Student: The target is an acyl carrier protein from Candidatus Firestonebacteria, and the binder is a nanobody, numbered sequentially along its chain.

Target: MMIDDLKTVISQTVDMKGKVIKPEIRFVEDLGADYLDMVEVEMAVEDKFNIEILSDKNIVNIKTVADLIKIIKEKKDIQEALV

Starting binder: EVQLVESGGGLVQPGGSLRLSCAASGSITNITAMAWYRQAPGKGRELVAGIFRNGRIYYADSVKGRFTISRDNAKNTLYLQMNSLRPEDTAVYYCAFRVRSYVTGRRYQYWGQGTLVTVSS

Computed backbone of the complex, before any changes:
């Protein structure tokens, strides 16, 4: 399941602060993520899901786990259409 | 056991330059990012600059154009060239190396003990 894989990627990359991963979790406000953390989360997502999402736009605009789920789904849909 | 050792801090006049170095004292594998942070008196620690395994480089807006992060080709040594220094750059500067375990996939971060930079007339 995508959310289970994403939970693993996030928990291996950032300190969860004792929280459980849910779509509404905010990377900055809830987990204390900084720019370095967000780049590494996006790199780990790219490796796990075999997609390209790392960009300055996404680093700034991805604020919650739900935001990340959305862009992963969009990229997977595009990738599958091109094969 | 891995230890990071910073050097190159000191007292400098405004407009001056310093070059910080950070060397690892042991073997480190699977480095995903290296960074400089700083902490001014009474403030939180802030990210100053980072260099990632994929080649991406980050600078905080407050230092962009004045500071240059780099590493040597042999790995495990990180530099920060600081030019046009201002009094507000006064802080303890810390290097950090981020690694990912090949076994567990977990991210770890090594910190140096810090080096003081004072910019004052």
């Amino acid at each position: 399941m995508m959310i289970d894989d994403l939970k693993t990627v996030i928990s291996q990359t950032v300190d969860m602060k004792g929280k459980v991963i849910k779509p509404e979790i905010r990377f900055v406000e809830d987990l204390g993520a900084d720019y370095l953390d967000m780049v590494e989360v996006e790199m780990a997502v790219e490796d796990k899901f075999n997609i390209e999402i790392l960009s300055d736009k996404n680093i700034v605009n991805i604020k919650t786990v739900a935001d990340l789920i959305k862009i992963i789904k969009e990229k997977k849909d595009i990738q599958e259409a091109l094969v | 056991e891995v230890q990071l050792v910073e050097s190159g801090g000191g007292l400098v006049q405004p407009g001056g330059s310093l070059r910080l170095s950070c060397a690892a004292s042991g073997s480190i594998t699977n480095i995903t990012a290296m960074a400089w942070y700083r902490q001014a008196p009474g403030k939180g620690r802030e990210l100053v600059a980072g260099i990632f395994r994929n080649g991406r480089i980050y600078y905080a807006d407050s230092v962009k154009g004045r500071f240059t992060i780099s590493r040597d080709n042999a790995k495990n040594t990180l530099y920060l060239q600081m030019n046009s220094l201002r009094p507000e750059d006064t802080a303890v500067y810390y290097c950090a190396f981020r690694v990912r375990s090949y076994v567990t996939g977990r991210r770890y971060q090594y910190w140096g003990q810090g080096t003081l930079v004072t910019v004052s007339s």

What is the site like?

Tutor: It is mostly helical. The target's Y35, L36, V39 and M43 offer hydrophobic surface beside acidic D34, D37 and E40, with a polar stretch at S11 to T13. All structures and binding changes here are computed by a model, not measured.

Student: Does R98K, in CDR3, disrupt association with the target?

Tutor: Yes, severely, the model predicts. The binder's R98 forms salt bridges with target D34, D37 and E40, while lysine yields no reliable pose. Charge alone seems insufficient without arginine's broad guanidinium group.

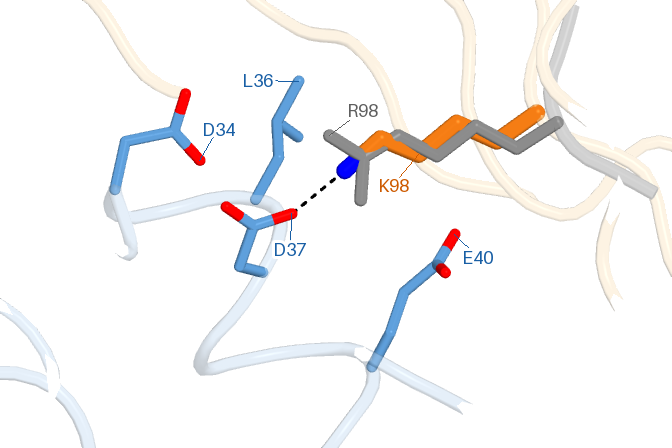
R98K near target D34, L36, D37 and E40, with the old side chain gray, the new orange and target residues blue. Only one of the repeated predictions is pictured each time, with dashes for its possible hydrogen bonds; a bond that most other predictions lack is treated as absent in the text.

Student: How would you classify the effect of F52Q, in CDR2?

Tutor: Predicted binding decreases. The binder's F52 rests against target Y35, L36 and V39. Glutamine adds a backbone hydrogen bond to Y35 but loses L36 as the pose shifts, suggesting that polarity suits this patch poorly.

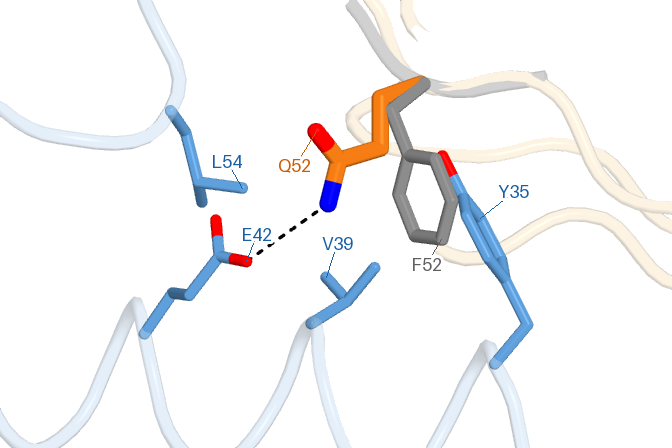
F52Q with target Y35 and V39.

Student: What would you anticipate from F52L?

Tutor: Essentially no predicted change. Leucine gives up target Y35 but keeps L36 and V39, so an aromatic ring appears dispensable here. The starting binder remains the working design.

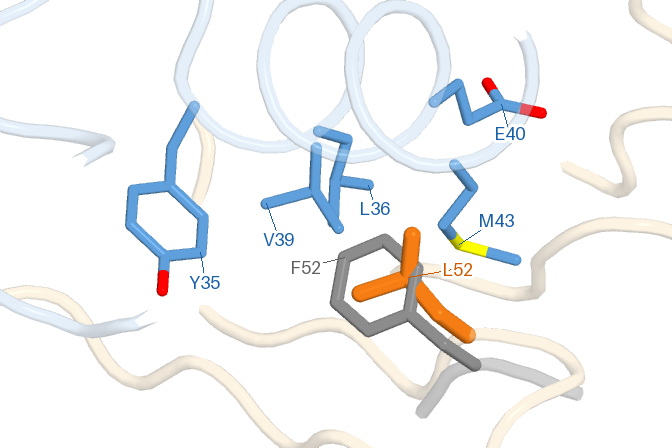
F52L with target Y35, L36 and V39.

Student: Verdict on T32H, Y58L, R98H and R107N together?

Tutor: Highly detrimental in the model, with no dependable pose. The binder's T32, R98 and R107 all engage target E40, and its Y58 touches target Y35. Replacing them together leaves the blame unassigned.

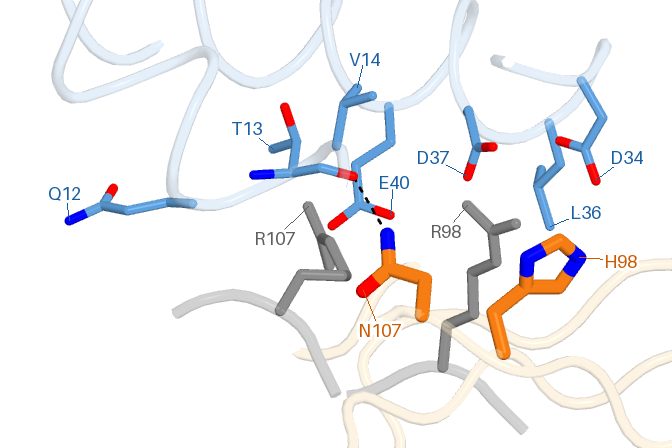
R98H and R107N near target Q12, D37 and E40.

Student: Would R98H, R100T, T104R and R106N make binding worse or better?

Tutor: Worse, by prediction. Binder H98 keeps target L36 but no salt bridges. Binder positions 100 and 104 lose hydrogen bonds to target T13 and Q12, and N106 only grazes target D15. Any of these losses could contribute.

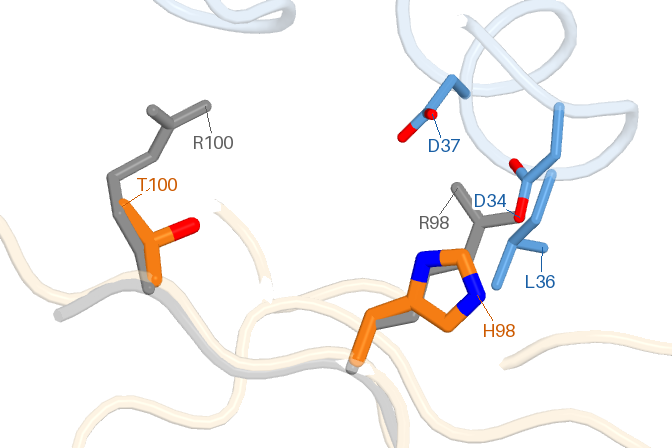
R98H and R100T with target D34, L36 and D37.

Student: Does A35S, in CDR1, disrupt association?

Tutor: No, predicted association is promoted, and this becomes the working design. Either side chain merely brushes target L36, so local contacts don't explain the gain. The pose shifts, bringing binder F52 and R56 onto target M43.

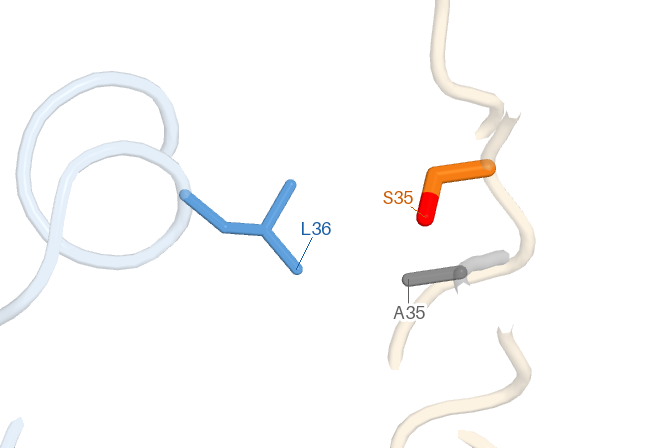
A35S beside target L36.

Student: How would you classify R106Y, in CDR3?

Tutor: Predicted binding decreases. Tyrosine leans on target Q12, where arginine has no stable contact. However, the binder shifts and its R56 loses a hydrogen bond to the backbone of target M43, perhaps outweighing that gain.

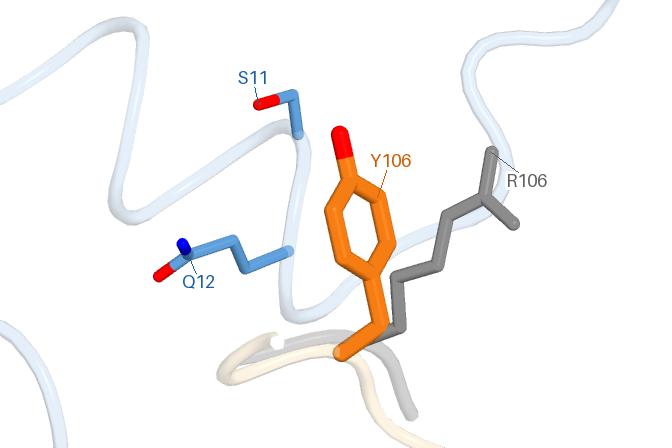
R106Y with target S11 and Q12.

Student: What do you expect from Y58I, in CDR2?

Tutor: A predicted decline. The binder's Y58 now lies against target V39, L54 and I59 and hydrogen-bonds to target D56. Isoleucine, shorter and without a hydroxyl, trades all that for target Y35.

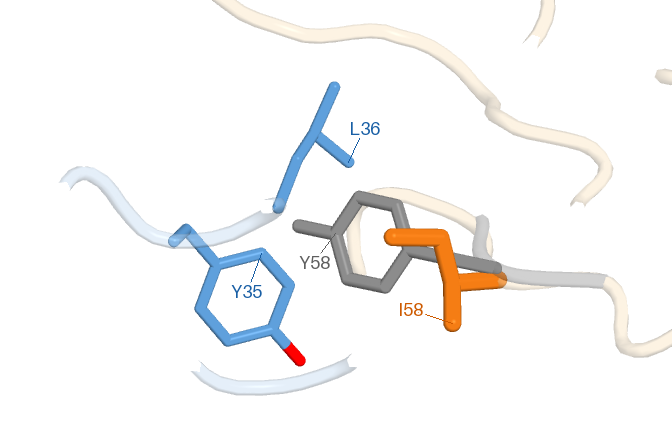
Y58I with target Y35 and L36.

Student: Verdict on R56L, Y58I, Y102P and Q109E?

Tutor: Strongly detrimental, as modelled. Binder L56 still touches target M43 but cannot make arginine's salt bridges with target E46 and D47. Binder I58 again meets target Y35, while P102 and E109 make no lasting contact. The lost charge pairing may contribute, but it isn't isolated.

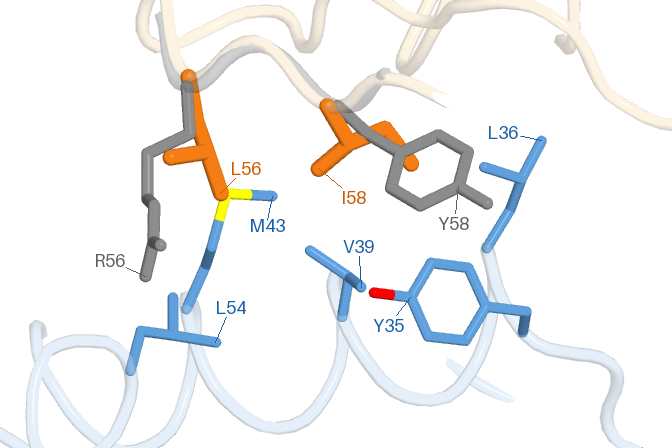
Y58I and R56L with target Y35, V39 and M43.

Student: Would R56V alone, in CDR2, be worse or better?

Tutor: Much worse, the model says, and no convincing pose emerges. Valine has neither the charge for target E46 and D47 nor a side-chain donor for the M43 backbone.

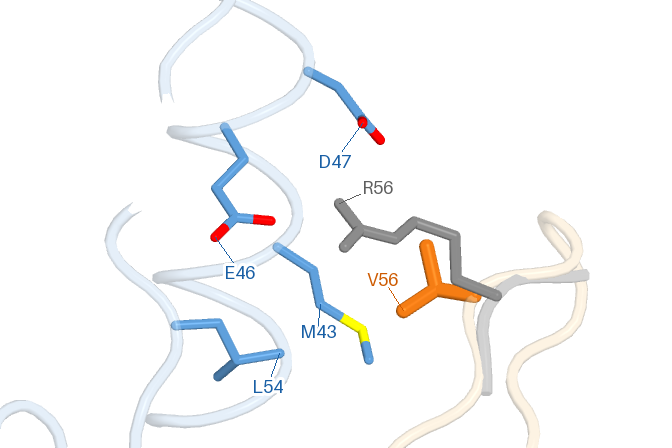
R56V near target M43, E46 and D47.

Student: Does R56A disrupt association?

Tutor: Yes, predicted association is badly disrupted, again without a trustworthy pose. Since small alanine fares like branched valine, the likely problem is losing arginine's reach and charge, rather than crowding.

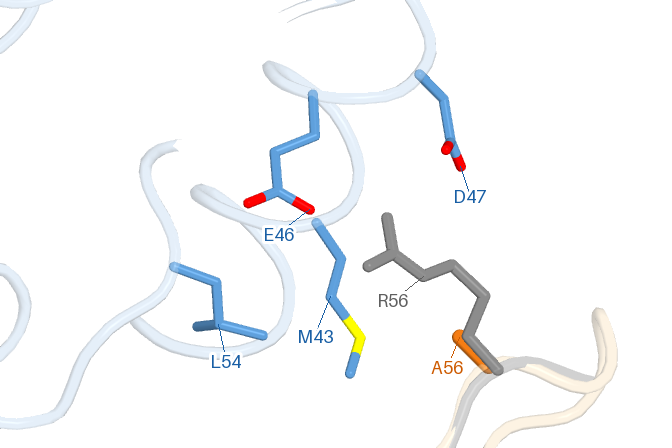
R56A near target M43, E46 and D47.

Student: How would you classify R56H, Y58Q, R98M and R100S together?

Tutor: Predicted binding decreases sharply, with no reliable pose. The set removes binder arginines paired with target D34, D37, E46 and D47, along with binder Y58's ring and R100's light contacts. Less positive charge plausibly suits this acidic surface poorly.

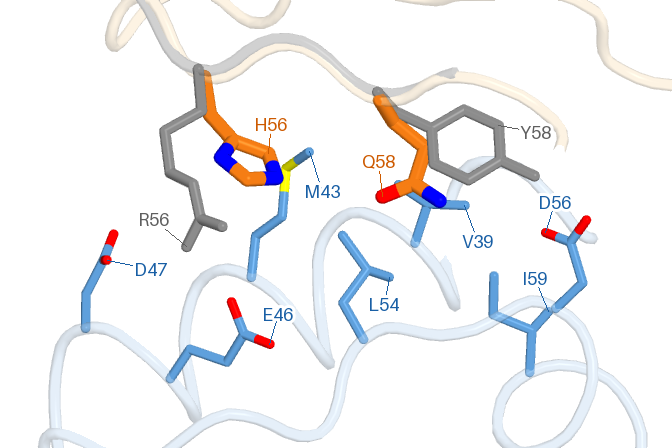
R56H and Y58Q near target V39, E46, D47 and D56.

Student: What would you anticipate from F52M?

Tutor: A decline in computed binding. In this working design, binder F52 spans target L36, V39, E40 and M43. Methionine keeps only L36 and V39 as the pose moves, so a flexible chain may cover this surface less well.

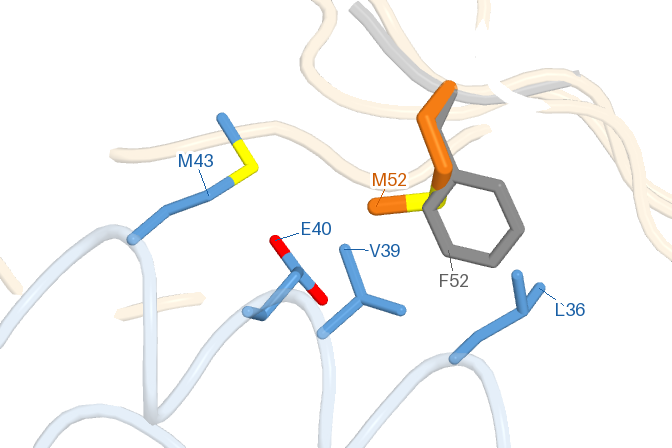
F52M with target L36, V39, E40 and M43.

Student: Verdict on R98Y?

Tutor: Predicted to be very detrimental. Tyrosine preserves the contact with target L36 but loses the salt bridges to target D34 and D37. Packing evidently cannot replace them.

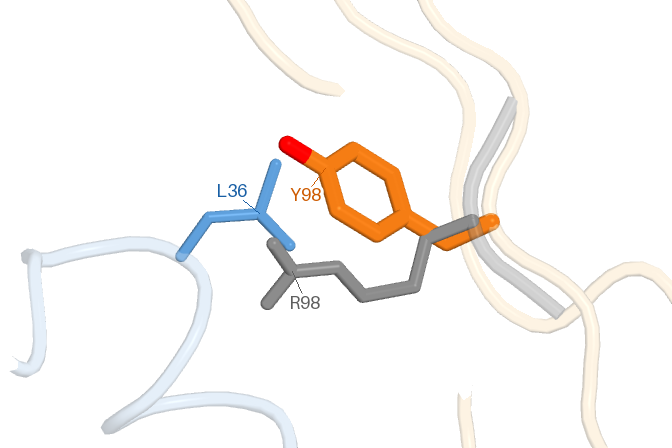
R98Y beside target L36.

Student: Would M34K, S35A, R53S and Y58I together be worse or better?

Tutor: Worse, in the prediction. Binder positions 34 and 53 have no steady contact before or after, and A35 just skims target L36. Binder I58 reaches target Y35 and V39, but tyrosine's hydrogen bond to target D56 is gone. No single cause stands out.

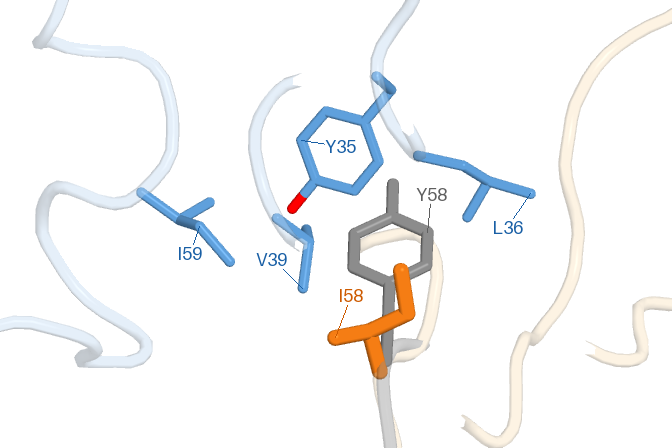
Y58I with target Y35, L36 and V39.

Student: Does Y58M disrupt association?

Tutor: Yes, the predicted disruption is large. Methionine settles on target Y35, abandoning V39, L54, I59 and D56. Isoleucine alone does likewise at less cost, and the contacts don't explain the difference.

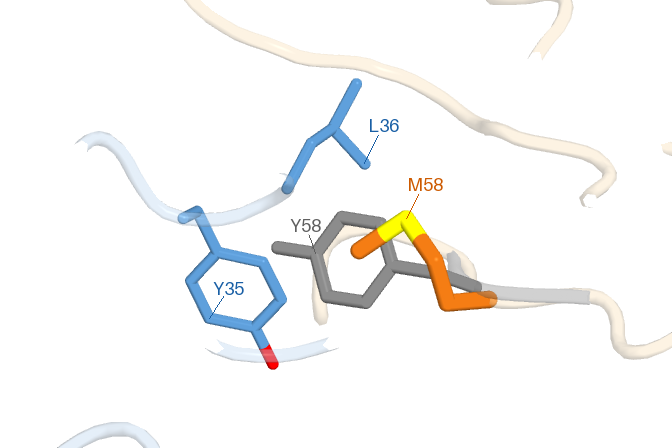
Y58M with target Y35 and L36.

Student: How would you classify A33L, F52L, R56Y and Y58R?

Tutor: Predicted binding decreases greatly, and no credible pose remains. The set enlarges binder position 33 beside target L36, trims 52, removes the charge at 56 and puts one at 58, by hydrophobic target V39 and L54. Losing binder R56 could suffice, judging by its single edits.

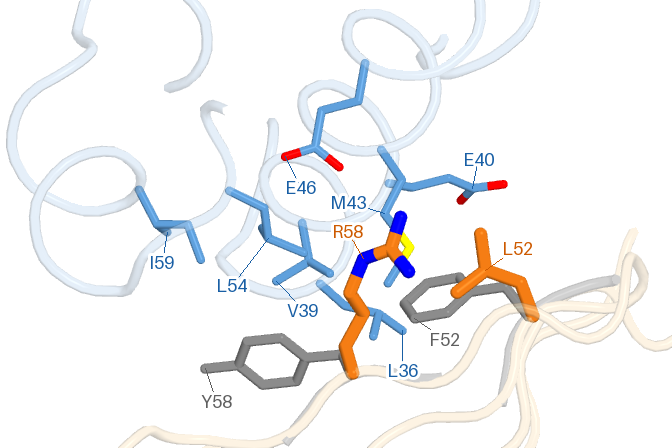
Y58R and F52L near target L36, V39 and L54.

Student: What do you expect from S35A, Y58I, R106Y and Y108I?

Tutor: A predicted improvement, making this the working design. In a shifted pose, binder A35 packs against target L36, I58 covers target Y35, L36 and V39, and Y106 meets target S11 and Q12. Binder I108, like the tyrosine it replaces, has no steady contact. Y58I and R106Y each score worse alone, so the gain seems to depend on the combination.

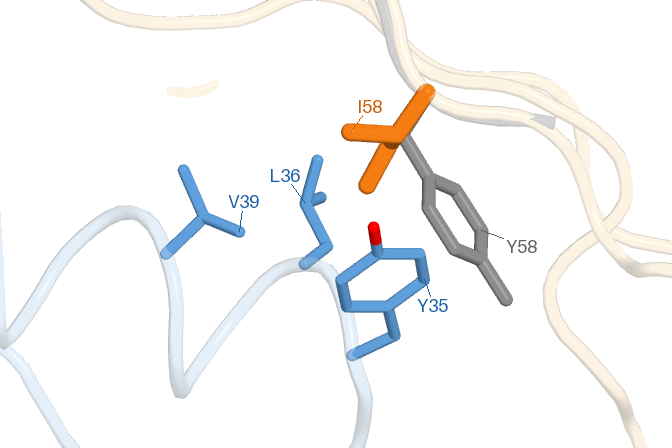
Y58I with target Y35, L36 and V39.

Student: Verdict on F52S?

Tutor: Detrimental, the model predicts. Phenylalanine covers target L36, V39, E40 and M43, whereas serine hardly reaches V39 and M43. It is probably too small and polar for this patch.

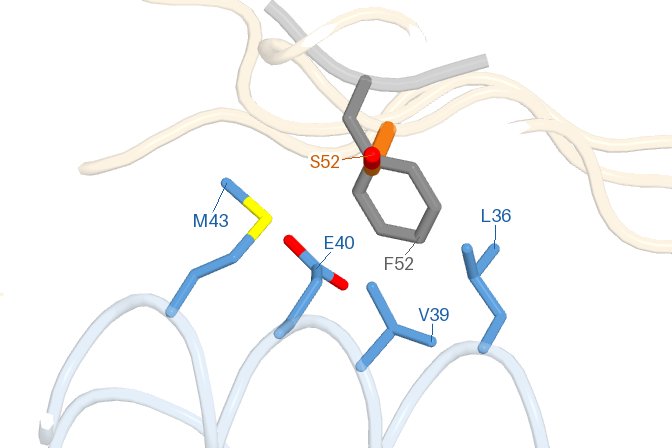
F52S with target L36, V39, E40 and M43.

Student: Which candidate is best overall?

Tutor: The one carrying Y58I, R106Y and Y108I, with alanine restored at 35. Its predicted binding is far better than the starting binder's, though confidence in the interface is only moderate.

Its sequence: EVQLVESGGGLVQPGGSLRLSCAASGSITNITAMAWYRQAPGKGRELVAGIFRNGRIIYADSVKGRFTISRDNAKNTLYLQMNSLRPEDTAVYYCAFRVRSYVTGYRIQYWGQGTLVTVSS

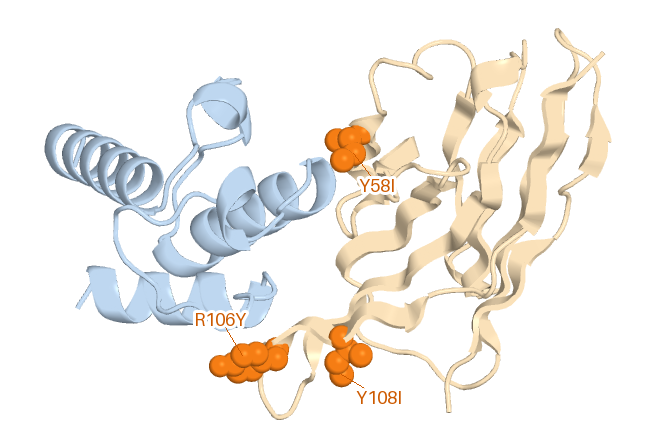
The final complex, with the target pale blue, the binder pale orange and side chains that differ from the start as orange spheres.

Student: So what does this target want from a binder?

Tutor: The predictions favor hydrophobic cover for target Y35, L36, V39 and M43, flanked by arginines. Binder position 52 suits phenylalanine, with leucine tolerated in the starting design. Position 58 suits tyrosine, or isoleucine in the final combination, where binder A35, Y37 and L47 also surround target L36.

They favor arginine at binder 98, facing target D37 and E40. Arginine is also the safer choice at binder 56, although its replacements all precede the final pose, where it only rests on target L54. Binder R100, T104, Y106 and R107 engage target S11 to T13, largely through hydrogen bonds, though their separate contributions are uncertain.

The predictions argue against replacing R98, even with lysine, against small or polar residues at 52, and against methionine at 52 or 58. They also warn against judging an edit only in isolation, because its contacts can change with the pose.